The surface this antibody covers is a mostly helical face of a STAS-like domain-containing protein from Stenotrophomonas, where a cluster of arginines lies beside a nonpolar patch. All structures and binding effects described here are predicted by computation, and none comes from an experiment.

Target sequence: MGIQMTSPTSSDVFVVHDICPNTTTRPNGLVARRLLRSALRQPNAVTVDLQGVVLTPSFADEFLGVLLVELGEPAFRQAVKIVNVQGASRTLLQQVLARRAAHPFADVAAHNNLHAR

Starting antibody Fv: VH: DVQLQESGPSLVKPSQTLSLTCSVTGDSVTRDYWSWIRKFPGNRLEYMGYVDPRGKTNYNPSLKSRISITRDTSKNQYYLDLNSVTTEDTATYYCANLDYDYWGQGTLVTVSA VL: DIVLTQSPATLSVTPGNSVSLSCRASQSEFRVVHWYQQKSHESPRLLIKYTKKRESGIPSRFSGSGSGTDFTLSINSVETEDFGMYFCQQIDPYLETFGGGTKLEIK

Binder residues are marked HC (heavy chain) or LC (light chain), and unmarked residues belong to the target. Numbering runs sequentially along each chain and follows no antibody scheme. Each step is compared with the reference, the best design up to that point.

What does HC Tyr33Trp/Tyr50Asp do, given that HC Tyr33 in CDR-H1 hydrogen-bonds to Arg33 and Glu70 and packs against Arg37, while HC Tyr50 in CDR-H2 only grazes Leu30 and Arg34? The variant is predicted to bind far worse. It has no reliable placement on the target, so its contacts cannot be read. Tryptophan is bulkier and lacks the hydroxyl, and aspartate puts a charge near a leucine, so either swap could be responsible.

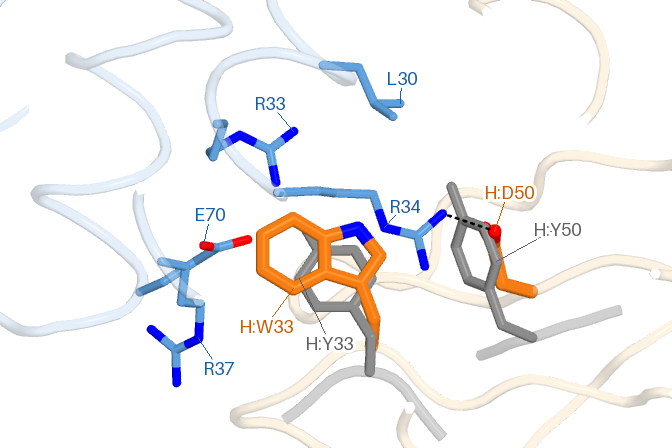
HC Tyr33Trp/Tyr50Asp with target Leu30, Arg33, Arg34, Arg37 and Glu70, showing old side chains in gray, new ones in orange and target residues in blue. In every panel, a dashed line is a polar contact in that particular model; only those that persist from model to model count as bonds in the text.

HC Asp32 in CDR-H1 forms salt bridges with Arg37 and Arg41, and LC Glu29 in CDR-L1 brushes Pro21 and Asn28. How does HC Asp32Asn with LC Glu29Asp fare? Predicted affinity is higher, and this becomes the reference. HC Asn32 hydrogen-bonds to Arg37, the shorter LC Asp29 packs against Asn28, and LC Phe30 gains contact with Ala32, although HC Asp99 loses its salt bridge to Arg41. A closer CDR-L1 fit may outweigh the lost charge pairs, but the two swaps cannot be separated.

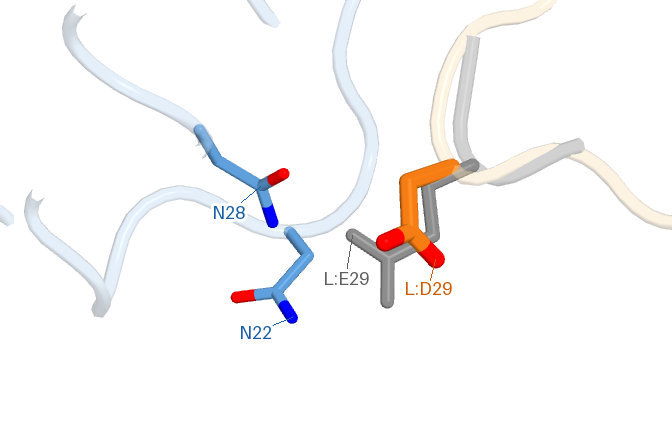
LC Glu29Asp with target Asn22 and Asn28.

In CDR-H3, HC Tyr100 lies against Arg37 and Arg41 and hydrogen-bonds to the Arg37 backbone. What follows from HC Tyr100Leu? This single swap is predicted to diminish binding sharply. Leucine makes no lasting contact, and LC Phe30 and LC Val32 lose their packing on Ala32 and Ile19. In this pose, the ring and hydroxyl probably help to seat the binder in a way leucine cannot.

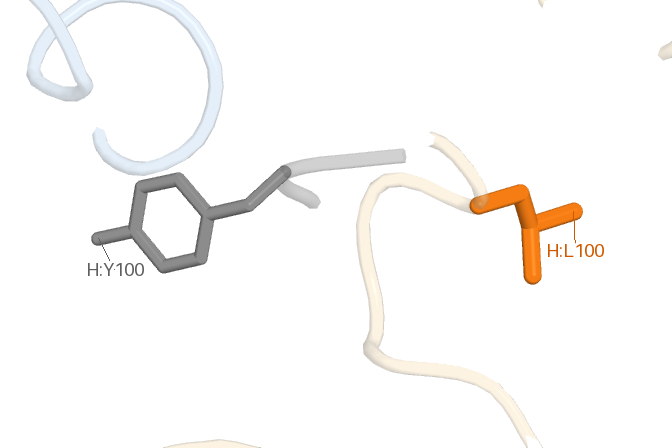
HC Tyr100Leu, with the old binder laid onto the new pose and no target residue close enough to be drawn.

Suppose HC Tyr100Leu is paired with LC Arg31Asn, at a CDR-L1 residue that packs on Pro21 and shares a backbone hydrogen bond with Ile19. What then? The result is a much poorer predicted binder than the reference. HC Leu100 again finds no stable partner, LC Asn31 only skims Asp18 and Ile19, and the binder shifts, with LC Phe30 leaving Ile19 and Ala32. The leucine alone was already costly, so the asparagine's own effect is unclear.

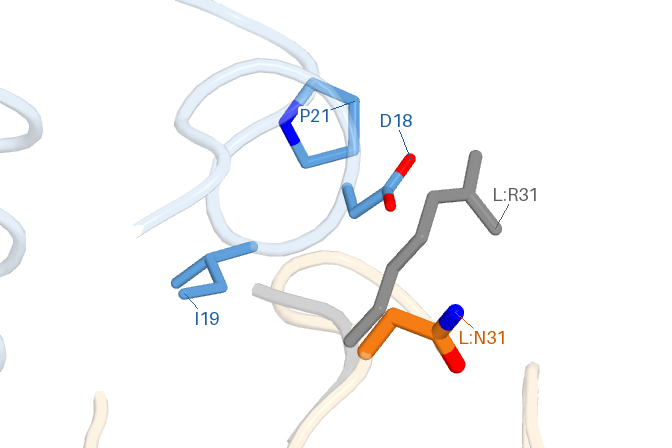
LC Arg31Asn with target Asp18, Ile19 and Pro21.

How does LC Asp29Met/Pro93Leu compare, when LC Asp29 rests on Asn28 and LC Pro93 in CDR-L3 rests on Pro27 and Val31? It is expected to hurt badly, and no dependable pose emerges. Proline both restrains its loop and offers a compact nonpolar surface, so replacing it may disturb the fit, though the longer methionine could also contribute.

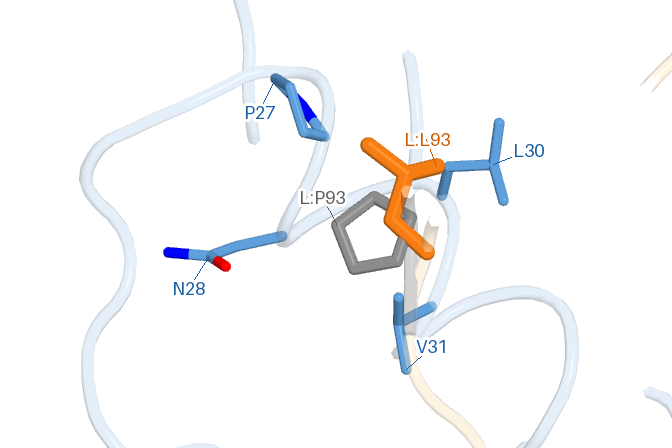
LC Pro93Leu with target Pro27, Asn28, Leu30 and Val31.

HC Asp99 in CDR-H3 forms salt bridges with Arg34 and Arg37 and a backbone hydrogen bond with Ser38, whereas LC Asp92 in CDR-L3 hardly reaches Val31. What is the effect of HC Asp99Trp with LC Asp92Ile? Predicted affinity is far lower, and the binder's position becomes uncertain. Trading a small acid between arginines for a large neutral ring is a plausible cause, but the isoleucine is not tested separately.

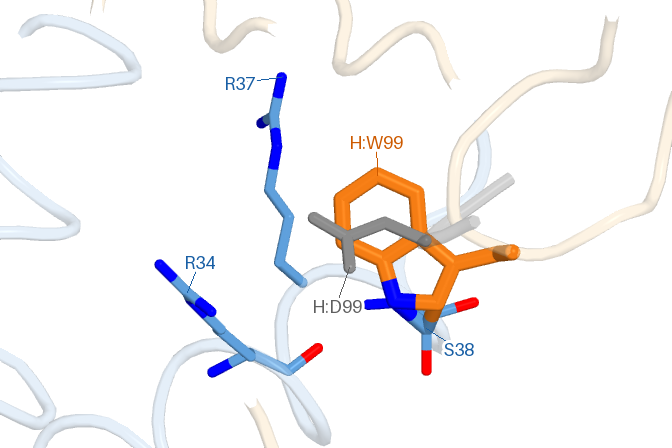
HC Asp99Trp with target Arg34, Arg37 and Ser38.

What about HC Tyr50Asn with LC Asp92Glu, where the old residues make only glancing contact, the first with Leu30 and Arg34 and the second with Val31? This pair is predicted to bind much worse, with no trustworthy pose. Such light contacts do not explain the loss. One possibility is that LC Asp92 supports the shape of its own loop.

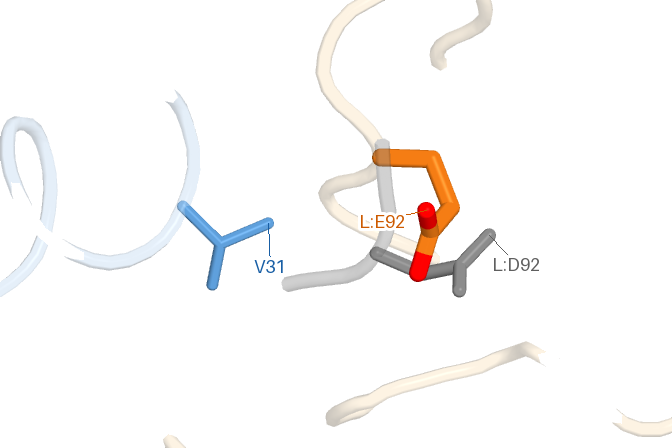
LC Asp92Glu with target Val31.

HC Tyr33 hydrogen-bonds to Arg33 and Glu70 and packs against Arg34 and Arg37, the arginines that HC Asp99 pairs with. Where does HC Tyr33Leu/Asp99Tyr leave the design? It is a far poorer predicted binder and cannot be placed with confidence. The swaps remove hydrogen bonding and negative charge from the same arginine cluster, which probably leaves it poorly matched.

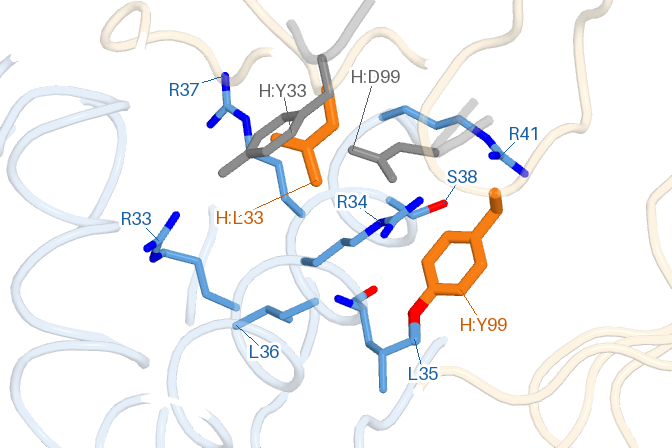
HC Tyr33Leu/Asp99Tyr with target residues Arg33 through Ser38 and Arg41.

HC Tyr50 sits at the margin of Leu30 and Arg34, and HC Tyr102 in CDR-H3 at the margin of Arg41. What comes of HC Tyr50Asn/Tyr102Val? The pair is predicted to boost binding and is carried forward. HC Asn50 just reaches Arg34, and HC Val102 has no lasting contact, but the pose moves. LC Tyr50 now packs on Phe14 and HC Asp99 on Arg37, while LC Phe30 leaves Ile19 and Ala32. HC Arg54 exchanges one like-charged neighbor, Arg33, for another, Arg100. The benefit seems to come from reseating the binder.

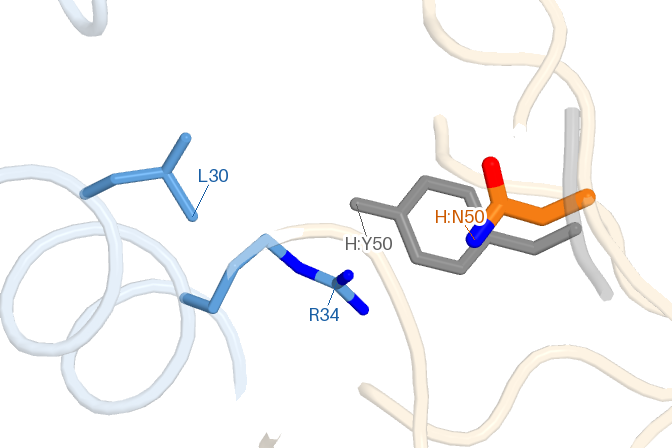
HC Tyr50Asn with target Leu30 and Arg34.

LC Val32 in CDR-L1 touches Leu35, and LC Tyr50 in CDR-L2 covers Phe14, Leu35 and Ala39 while hydrogen-bonding to the backbones of Leu35 and Ala39. How does LC Val32Ala/Tyr50Gln perform? It is predicted to bind worse. Alanine falls out of contact, and glutamine keeps only the bond to Leu35. LC Lys49 also loses its bond to the Ser38 backbone, and LC Lys53 its salt bridge to Asp12. Both swaps strip nonpolar surface from the same patch, which likely loosens this edge of the interface.

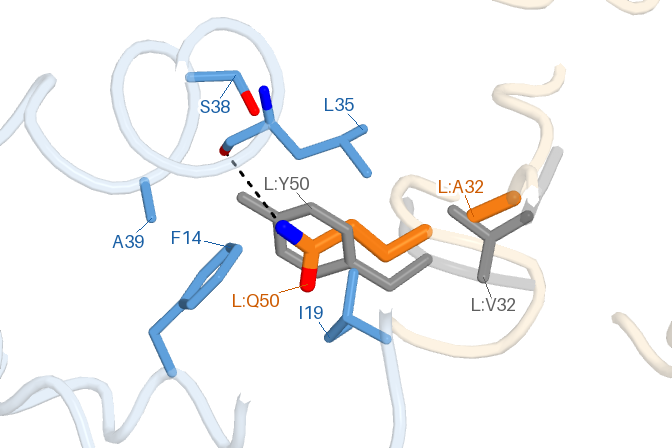
LC Val32Ala/Tyr50Gln with target Phe14, Ile19, Leu35, Ser38 and Ala39.

In the current pose, HC Tyr100 only brushes Leu40 and Arg41, and LC Arg54 in CDR-L2 has no regular partner on the target. What happens with HC Tyr100Arg and LC Arg54Leu? Together they are expected to help, and the reference takes both. Neither new residue holds a contact, and HC Arg54 moves back near Arg33, so the contacts do not account for the gain. HC Tyr100 had already lost its hold on Arg37, which may be why it can now be replaced.

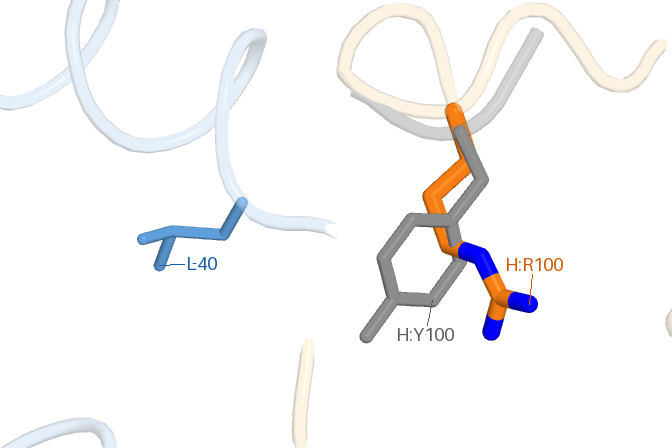
HC Tyr100Arg with target Leu40.

LC Tyr94 in CDR-L3 packs against Leu30. What does removing its hydroxyl with LC Tyr94Phe do? Predicted affinity is about the same, and the reference stands. Phenylalanine does not maintain the Leu30 contact, which suggests that this contact contributes little.

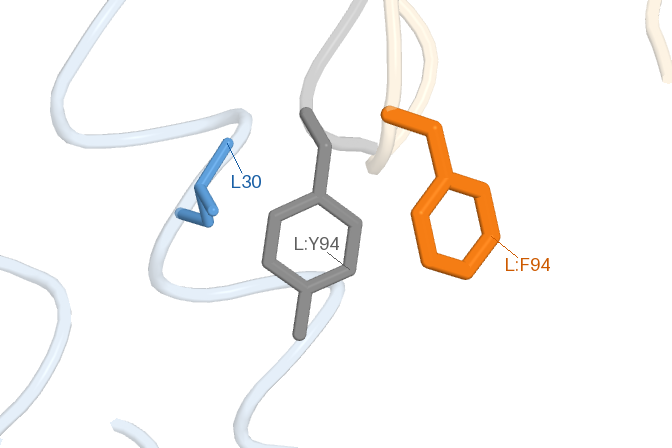
LC Tyr94Phe with target Leu30.

How does HC Tyr33Asn/Gly55Tyr turn out, with HC Tyr33 still bonded to Arg33 and Glu70 and HC Gly55 in CDR-H2 making no consistent contact? Predicted binding is essentially unchanged, so neither swap is kept. HC Asn33 retains only packing on Arg34, and as the pose shifts, HC Arg31 loses its bond to Arg37 and HC Pro53 leaves Glu70. Meanwhile HC Tyr55 packs on Leu30 and hydrogen-bonds to Glu62, and HC Arg54 reaches Val66. These new contacts may compensate for the lost ones.

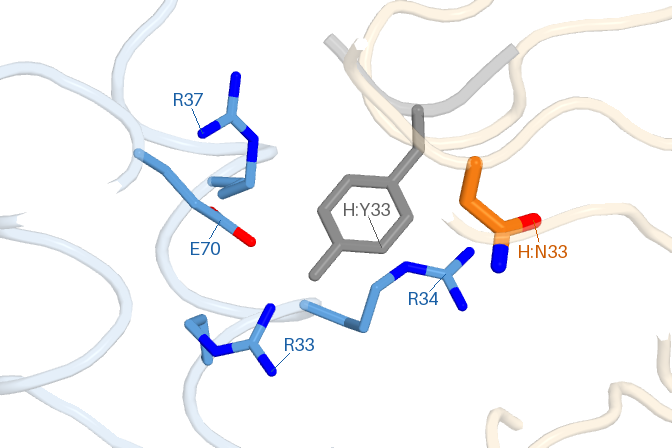
HC Tyr33Asn with target Arg33, Arg34, Arg37 and Glu70.

HC Asn50 barely reaches Arg34. What does HC Asn50Tyr, a return to the starting residue, bring? The variant is a better predicted binder and becomes the reference. Tyrosine touches Leu30 and Arg34 only lightly, so direct contact explains little, and the ring may instead support the neighboring loops. The result also suggests that the earlier gain from HC Tyr50Asn/Tyr102Val owed more to the valine, although the background has since changed.

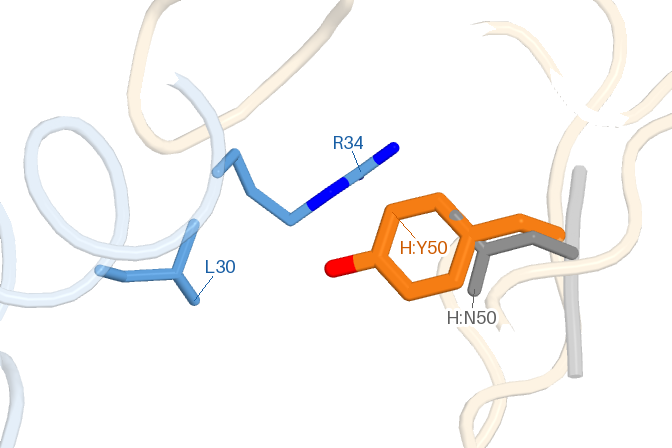
HC Asn50Tyr with target Leu30 and Arg34.

What is the effect of HC Tyr33Leu with LC Asp29Tyr, where HC Tyr33 engages Arg33, Arg34, Arg37 and Glu70, and LC Asp29 merely grazes Pro21? The combination is predicted to diminish binding severely, leaving no credible pose. Leucine cannot supply the tyrosine's hydrogen bonds, and nothing nearby is added to offset them. A large ring at LC position 29 may also crowd CDR-L1.

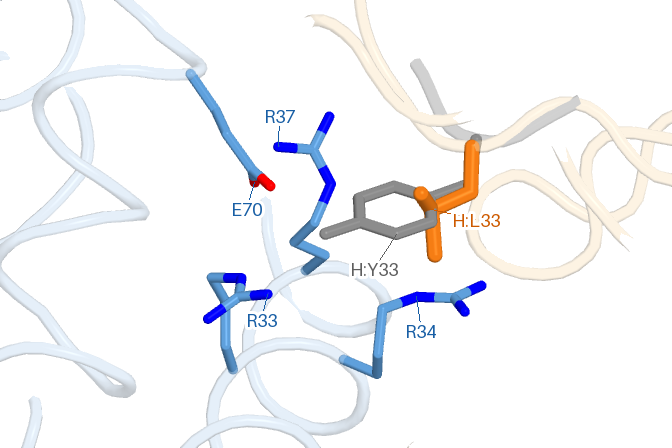
HC Tyr33Leu with target Arg33, Arg34, Arg37 and Glu70, with the variant laid onto the earlier design's pose.

The best design overall is the one produced by restoring HC Tyr50. It differs from the start by HC Asp32Asn/Tyr100Arg/Tyr102Val and LC Glu29Asp/Arg54Leu, has a confidently modelled interface, and is predicted to bind far better.

Final antibody Fv: VH: DVQLQESGPSLVKPSQTLSLTCSVTGDSVTRNYWSWIRKFPGNRLEYMGYVDPRGKTNYNPSLKSRISITRDTSKNQYYLDLNSVTTEDTATYYCANLDRDVWGQGTLVTVSA VL: DIVLTQSPATLSVTPGNSVSLSCRASQSDFRVVHWYQQKSHESPRLLIKYTKKLESGIPSRFSGSGSGTDFTLSINSVETEDFGMYFCQQIDPYLETFGGGTKLEIK

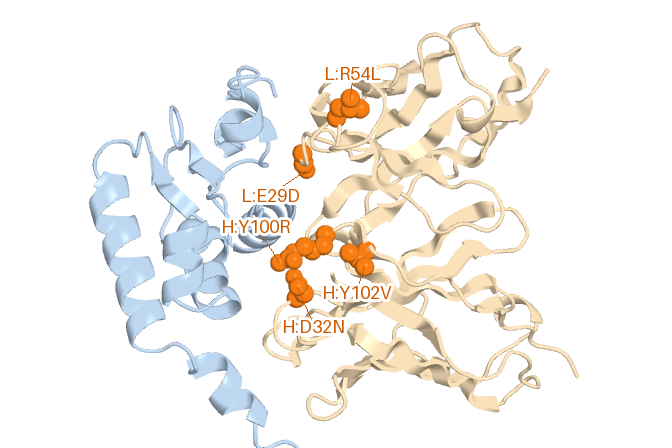
The whole final complex, with the target in pale blue, the binder in pale orange and side chains that differ from the start as orange spheres.

Against this target's arginines, the predictions favor well-placed acids: HC Asp99 for Arg34 and Arg37, LC Glu96 for Arg34, and LC Glu55 for Arg41. A neutral hydrogen-bonding side chain suffices at HC position 32. HC Tyr33 suits the junction of Arg33 and Glu70, and its loss was tolerated only when asparagine there came with a new tyrosine at HC position 55.

On the nonpolar patch formed by Phe14, Ile19, Pro27, Val31, Leu35 and Ala39, the predictions favor aromatic and aliphatic cover from LC Phe30, Val32, Tyr50, Ile91 and Pro93, with LC Lys53 pairing with Asp12 at the rim. They also favor tyrosine over asparagine at HC position 50, and valine at HC position 102 appears in the best design. Changes to avoid, mostly judged from paired swaps, are aromatics in place of HC Asp99, leucine or tryptophan at HC position 33, smaller side chains over Leu35, bulky ones at LC position 29, and replacements of LC Asp92 or Pro93. Leucine at HC position 100 is disfavored in the pose where the tyrosine holds Arg37.